The binder, an antibody Fv, covered the N-terminal strand and neighboring helices of a RelE/ParE family type II toxin from Cytophagales. All structures were models, and the effects on binding were predicted by scoring their interfaces, not measured.

Target: MIVARVIWTEEAFVDLECIHEFIAQHSPKNAHQIIQNILSRTHQLEEFPQSGAIEQTLVKRNQEYRYLVEGNYKIIYSYHAQIQTVYIKVIFDTRSDPEELLKVT

Starting design and first baseline: VH: EVQLVESGGGLVQPGGSLRLSCAASGFKFRRYSAHWVRQAPGKGLEWVASIFSLVDDKYYADSVKGRFTISADTSKNTAYLQMNSLRAEDTAVYYCARSLHMETSGPELAYWGQGTLVTVSS VL: DIQMTQSPSSLSASVGDRVTITCRASQSISNWLAWYQQKPGKAPKLLIYSTSTLLSGVPSRFSGSRSGTDFTLTISSLQPEDFATYYCQQRLSVTNNISTFGQGTKVEIK

Structure prediction before any mutation:
């Protein structure tokens, strides 16, 4: 049973496009597969919007942020139960500086 | 401002072909799904086809499968509906529509073009 | 496939009336239903999505609700600009991203 809809923010979609373009310079096939894996990973949030781990770097925010992991990528999202909506906020490369997550708005 | 402008409608004989265009401005089709919905004269709305460019997925109503092809050219920010083997029952105003949000499945249609008339008649 | 059955097919009402339109889904679709308004010669206009969420700019006299597989569009006090045809639309990603409209309900001036 679908509990929530999953909406991508512009920032998260730009992250996804950047990931694709970066990898596609060397392997368009791998770029396509990674994008599909990330998208497939977020589909679980339709049924289980609170299944992601709490993002500890953002716990002092008014909004609870959670994440899923797919390969080297951390998918940061928020769940808004009153409107049954998950917003995908950031796709973060786990090999990058973790303090960049503090820019999530 | 989000705008969708359909073109390419007209009169065509049964068995003929026609290509509809939906030129978009104010957003990128790569990020939003595009949809074709038709309405026969005096009748209700009928969903025809959808393309989700993010996942490169295309979906068709049973009434048009094998005859119609939806596509998009992201460099021109334009969606297309190629209609082959046209029948009299395909006569309708064809609307192009865009999803409300950047979603990968079944979205609500928040932005609509003005429609283009396709008449299939001898 | 999920069928959407709207009722009534048409109704006549006066300005100021409370109007109720019902859409029944042939199986559970959770809250994933939208309502559209269409005036003659115009493209449809999205009013409500996710059962009860009003699109920005839609007057508060419009509301949506759900009981099981029955969905209701309510206009609390009909205005002259509300005479139109109303369509529901279902979304169900599990079955294949196929979109289905109800057959429409025409709201006419009495």
């Amino acid at each position: 049973m679908i509990v929530a809809r999953v909406i991508w923010t512009e920032e998260a979609f730009v992250d996804l496009e950047c990931i694709h373009e970066f990898i596609a310079q060397h392997s368009p096939k791998n770029a396509h597969q990674i994008i599909q894996n990330i998208l497939s990973r977020t589909h679980q949030l339709e049924e289980f919007p609170q299944s992601g781990a709490i993002e500890q770097t953002l716990v002092k925010r008014n909004q609870e942020y959670r994440y899923l992991v797919e390969g080297n990528y951390k998918i940061i999202y928020s769940y808004h139960a009153q409107i049954q909506t998950v917003y995908i906020k950031v796709i973060f490369d786990t090999r990058s500086d973790p303090e960049e997550l503090l820019k999530v708005t | 401002e989000v705008q969708l402008v359909e073109s390419g409608g007209g009169l065509v004989q049964p068995g003929g072909s026609l290509r509809l265009s939906c030129a978009a401005s104010g957003f990128k089709f790569r990020r939003y799904s595009a949809h074709w919905v038709r309405q026969a004269p005096g009748k209700g709305l009928e969903w025809v086809a959808s393309i989700f460019s993010l996942v490169d997925d295309k979906y068709y109503a049973d009434s048009v499968k094998g005859r119609f092809t939806i596509s998009a050219d992201t460099s021109k920010n334009t969606a297309y509906l190629q209609m082959n083997s046209l029948r009299a029952e395909d006569t309708a105003v064809y609307y192009c529509a865009r999803s409300l949000h950047m979603e990968t499945s079944g979205p609500e249609l928040a932005y609509w073009g003005q429609g283009t008339l396709v008449t299939v008649s001898s | 496939d999920i069928q959407m059955t709207q009722s009534p097919s048409s109704l006549s009402a006066s300005v100021g009336d409370r109007v109720t339109i019902t859409c029944r889904a042939s199986q559970s679709i959770s809250n994933w239903l939208a309502w559209y308004q269409q005036k003659p010669g115009k493209a449809p206009k999205l009013l409500i999505y996710s059962t009860s969420t009003l699109l920005s700019g839609v007057p508060s006299r419009f509301s949506g609700s759900r009981s099981g597989t029955d969905f209701t569009l309510t206009i609390s006090s009909l205005q002259p600009e509300d005479f139109a045809t109303y369509y529901c639309q279902q979304r169900l990603s599990v079955t294949n991203n196929i979109s289905t409209f109800g057959q429409g309900t025409k709201v006419e001036i009495k």

Numbering is sequential along each chain. Binder residues are marked VH or VL; all others belong to the target.

The first mutant combined L to R at VH position 54, where leucine packed against F13, L16 and L39, with S to V at VL position 30, which grazed M1, I2 and Q84. Predicted binding was far weaker. No reliable pose emerged. A charge on that hydrophobic patch was plausibly costly, although neither change was tested alone.

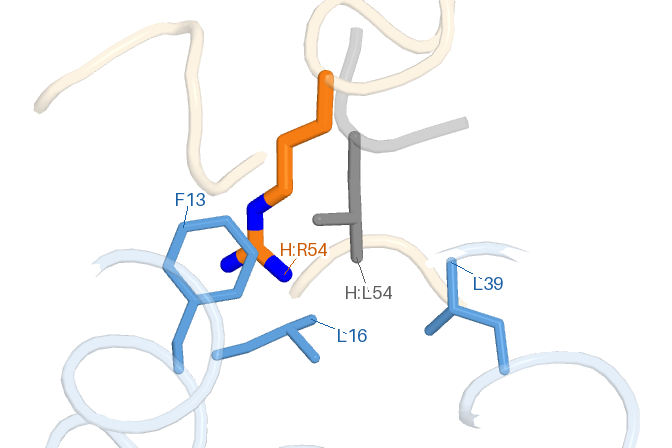
L to R at VH position 54, overlaid on the earlier pose near F13, L16 and L39, with the old side chain gray, the new orange and target residues blue. The close-ups each come from a single predicted structure, whose polar contacts are dashed; the description keeps to bonds found in a majority of the models.

Next came L to D at VH position 54, V to Y at VH position 55 and E to P at VH position 108. The valine had touched L39, and the glutamate had formed a salt bridge with R5. The calculation strongly disfavored this mutant, which could not be placed with confidence. Charge on the same patch, added bulk or removal of the salt bridge could each have contributed.

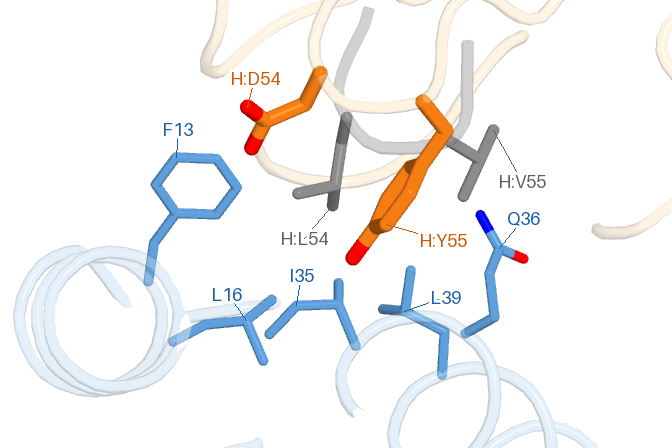
L to D and V to Y at VH positions 54 and 55, overlaid on the earlier pose near F13, L16 and L39.

W to H at VL position 32 replaced a CDR-L1 ring lying against I2, A4, R5 and Q84. The mutant was inferior by the score. Its pose was uncertain; the smaller ring may have covered too little surface.

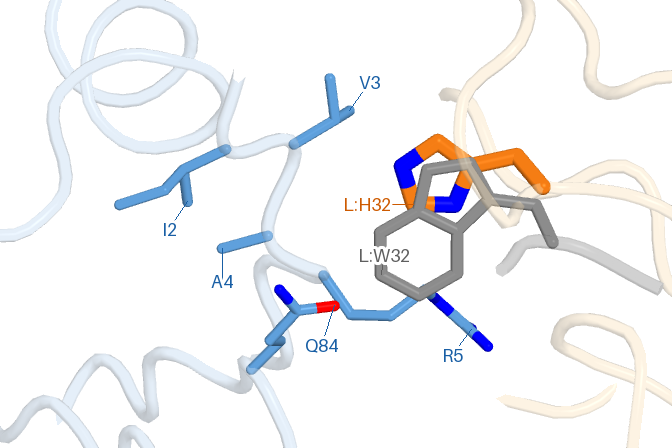
W to H at VL position 32, with I2, A4, R5 and Q84.

The same change was then joined by L to F at VH position 54, on the hydrophobic patch, and H to F at VH position 101, against I7. Predicted binding was stronger, and this became the baseline. VH F54 kept F13 and L16, left L39 and reached E17, H20 and I35. VH F101 stayed on I7, while VL H32 packed against V3 and R5 and hydrogen-bonded to the V3 backbone. VH M102 lost its backbone bond to W8. Since the histidine alone had been disfavored, one or both phenylalanines probably supplied the gain or allowed it to fit.

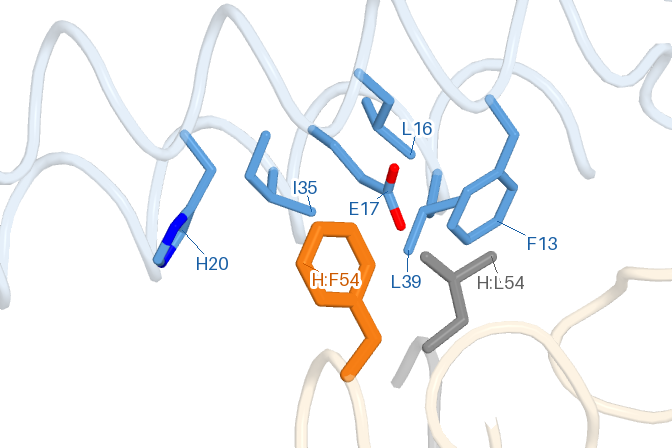
L to F at VH position 54, among F13, L16, E17, H20 and I35.

F to L at VH position 54 removed the ring from that patch, alongside S to Y at VL position 30, which now touched V3. This pair was far inferior by the score and gave no dependable pose. Lost aromatic packing or crowding by tyrosine might have been responsible.

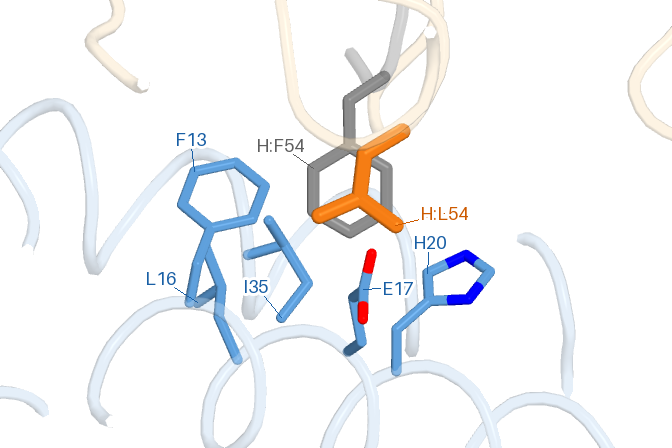
F to L at VH position 54, with F13, L16, H20 and I35.

I to F at VL position 29 altered a residue with no consistent target contact. The calculation favored it, and it was carried forward. The ring packed against V3, VH E103 gained a hydrogen bond to H43, and VL R91 moved away from the like charge of R5. The benefit may have come partly from a resettling of the interface.

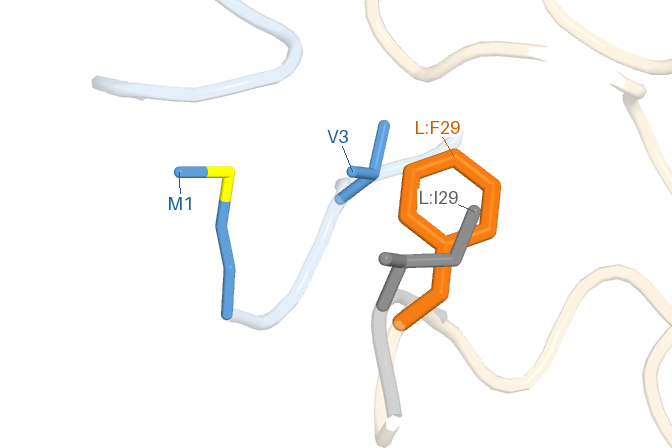
I to F at VL position 29, near M1 and V3.

In CDR-L3, T to G at VL position 95 and N to T at VL position 96 replaced residues that lacked steady contacts. The mutant was superior by the score and became the baseline. The VL G95 backbone hydrogen-bonded to E46, while VL T96 made no regular contact. VL N31 gained packing on I2 and a bond to the V3 backbone, although VL R91 again approached R5. Glycine's flexibility may have let the loop reach E46, but the changes were not separated.

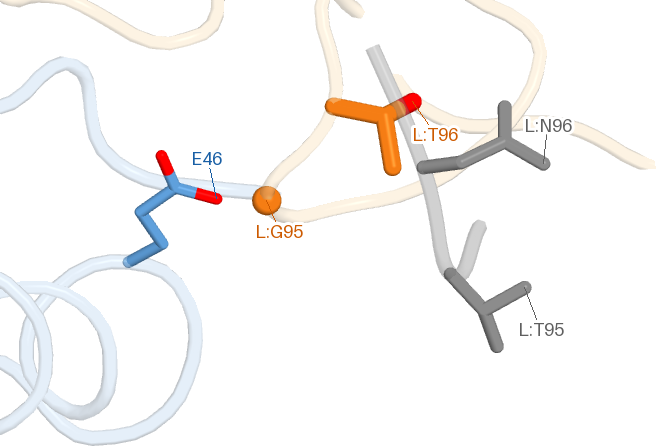
T to G and N to T at VL positions 95 and 96 near E46, with the old binder overlaid on the new pose.

L to N at VL position 92 changed another residue without a lasting target contact. Predicted binding weakened. Asparagine made none either, and although VL R91 left R5, VL G95 lost its bond to E46 and VL N31 its packing on I2. The leucine probably supported the loops indirectly.

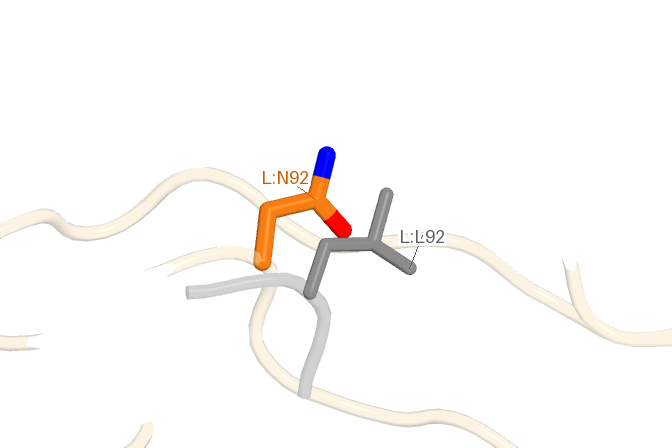
L to N at VL position 92, with no target residue close enough to draw.

The next mutant carried V to I at VH position 55, E to Q at VH position 103 and N to S at VL position 31. The valine had covered I35, Q36 and L39; the glutamate had touched W8 and L39 and bonded to H43; the asparagine had packed on I2 and bonded to M1, V3 and Q84. The calculation disfavored the set. VH I55 gained a backbone bond to the target's H32 but left L39, VH Q103 only brushed V6, and VL S31 kept just the V3 bond. These losses, with others nearby, likely outweighed the new bond.

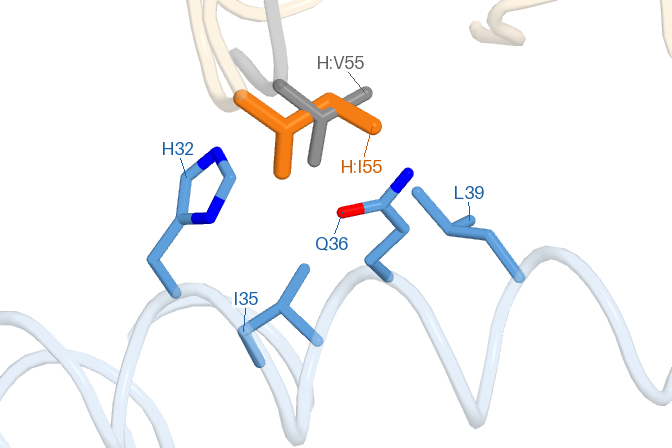
V to I at VH position 55, with the target's H32, I35, Q36 and L39.

S to P at VH position 99, T to I at VH position 104 and N to P at VL position 97 all involved residues without stable contacts. Predicted binding was essentially unchanged, so the baseline stood. Neither proline engaged the target, but VH I104 reached L39 and VH M102 regained its backbone bond to W8. VH E103 traded W8, L39 and H43 for a salt bridge with R5, so gains and losses apparently balanced.

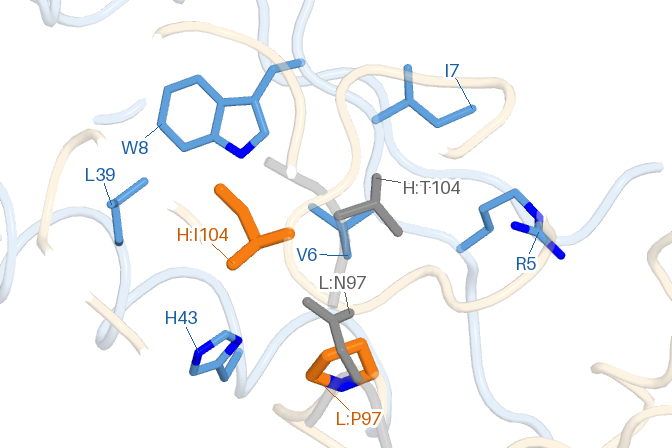
T to I at VH position 104 and N to P at VL position 97, with R5, W8, L39 and H43.

T to I at VH position 104 was then made alone. The score hardly distinguished it from the baseline. Isoleucine only skimmed H43, presumably burying little surface.

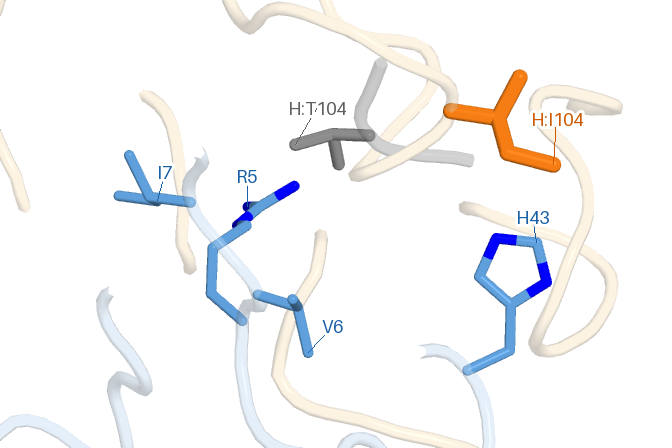
T to I at VH position 104, with I7 and H43.

S to Y at VH position 105 enlarged a side chain that lightly touched E46. The calculation was indifferent. Tyrosine packed against H43 and hydrogen-bonded to it, but VH E103 again switched to R5 as VH M102 bonded to W8. One set of contacts seemed merely to replace another.

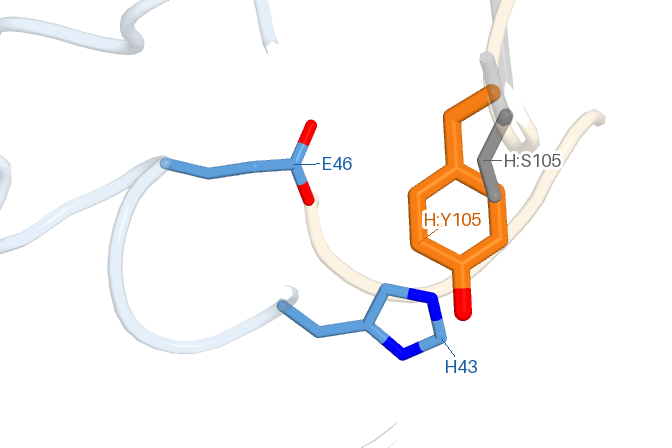
S to Y at VH position 105, with H43 and E46.

T to A at VL position 51, which had no persistent contact, accompanied V to P at VL position 94, which packed against E46 and E47. The result was inferior by the score. Neither new residue held the target, and VL N31 and VL H32 lost their bonds to V3. Losing the valine's packing may have loosened VL more widely.

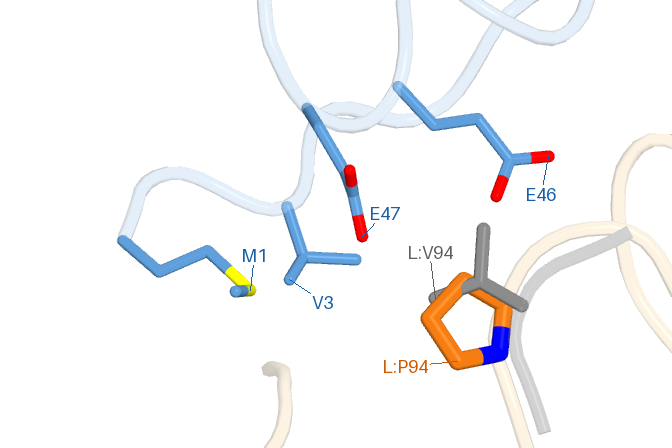
V to P at VL position 94, with E46 and E47.

Another mutant combined T to N at VH position 104, largely clear of the target, G to R at VH position 106, which grazed R5, and N to P at VL position 31, the partner of M1, I2, V3 and Q84. Predicted binding was much weaker. VH N104 brushed H43, VH R106 pressed against R5, VH E108 lost its salt bridge, and VL P31 only packed on V3. Charge repulsion and proline's inability to donate hydrogen bonds were both plausible causes.

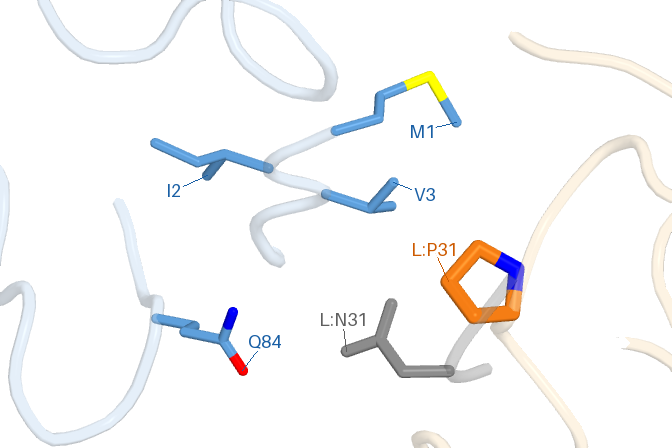
N to P at VL position 31, with M1, I2, V3 and Q84.

T to I at VH position 104 and S to Y at VH position 105 were then paired, replacing residues that had little hold on the target. The mutant scored level with the baseline. They packed on L39 and H43 respectively, but VH E103 gave up those same partners for R5, suggesting another even exchange.

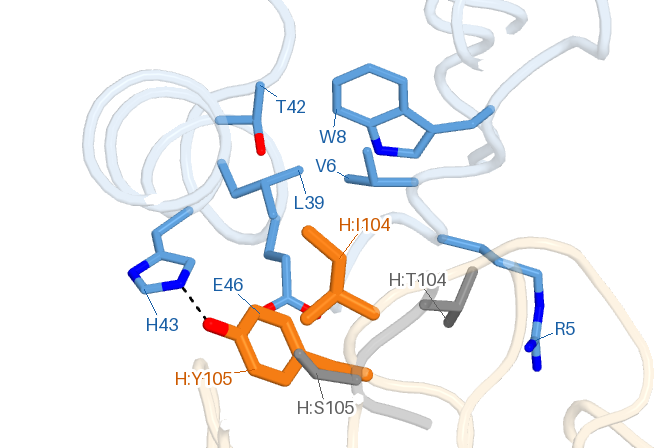
T to I and S to Y at VH positions 104 and 105, with L39, H43 and E46.

F to L at VH position 54, on the helical patch, was combined with F to P at VL position 29, whose backbone now bonded to M1, and S to T at VL position 50, which bonded to R5. The calculation heavily disfavored them. Both VL bonds survived, but VH L54 kept only F13 and I35, and VH M102 and VH E103 lost their packing on W8, though the latter gained a salt bridge to R5. Reduced packing was a likely cause, although the leucine was not tested alone.

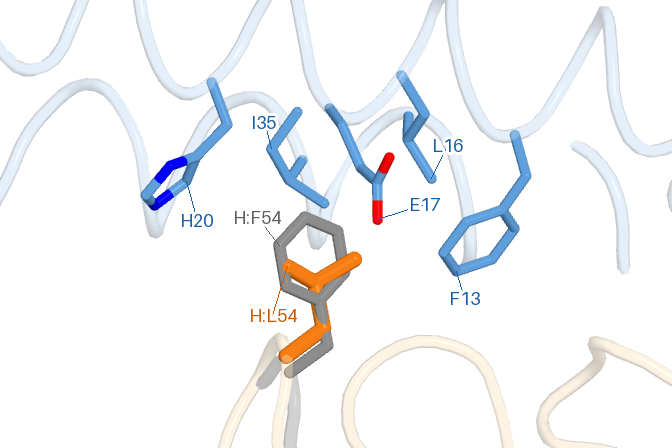
F to L at VH position 54, with F13, L16, E17, H20 and I35.

The best design was therefore the baseline carrying VH F54 and F101 and VL F29, H32, G95 and T96. Its predicted binding was far stronger than at the start, with a confidently modeled interface.

Final design: VH: EVQLVESGGGLVQPGGSLRLSCAASGFKFRRYSAHWVRQAPGKGLEWVASIFSFVDDKYYADSVKGRFTISADTSKNTAYLQMNSLRAEDTAVYYCARSLFMETSGPELAYWGQGTLVTVSS VL: DIQMTQSPSSLSASVGDRVTITCRASQSFSNHLAWYQQKPGKAPKLLIYSTSTLLSGVPSRFSGSRSGTDFTLTISSLQPEDFATYYCQQRLSVGTNISTFGQGTKVEIK

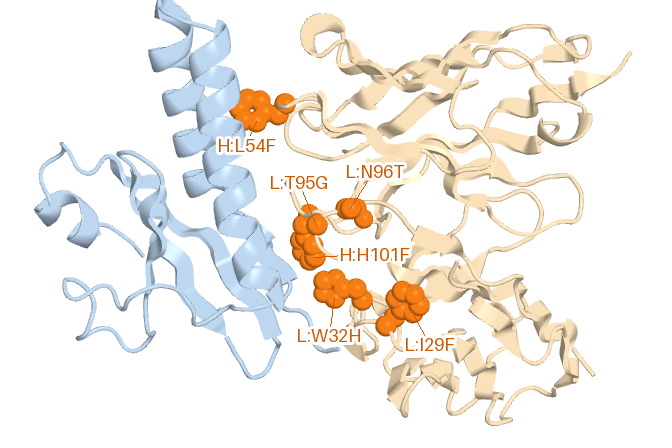
The final complex, with the target pale blue, the binder pale orange and side chains differing from the start as orange spheres.

Overall, the predictions favored hydrophobic cover for the helical patch around F13, L16, I35 and L39, supplied by VH F52, F54 and V55, with VH R30 and R31 meeting the acidic rim at E10 and E17. Along the strand, VH F101 and M102 covered I7 and W8, while R5 paired with the acidic VH E108 and polar VL S50. The N-terminus suited hydrogen bonding from VL N31 and H32 beside the aromatic VL F29, though the histidine was favored only in combination. Near E46, the favored arrangement was a compact hydrophobic VL V94 and flexible VL G95, with leucine retained at VL position 92.

The predictions argued against a polar residue at VL position 92 and, from combined changes only, against charge or a return to leucine at VH position 54, arginine beside R5, replacement of VL N31 and proline at VL position 94. Larger side chains at VH positions 104 and 105 brought no predicted gain.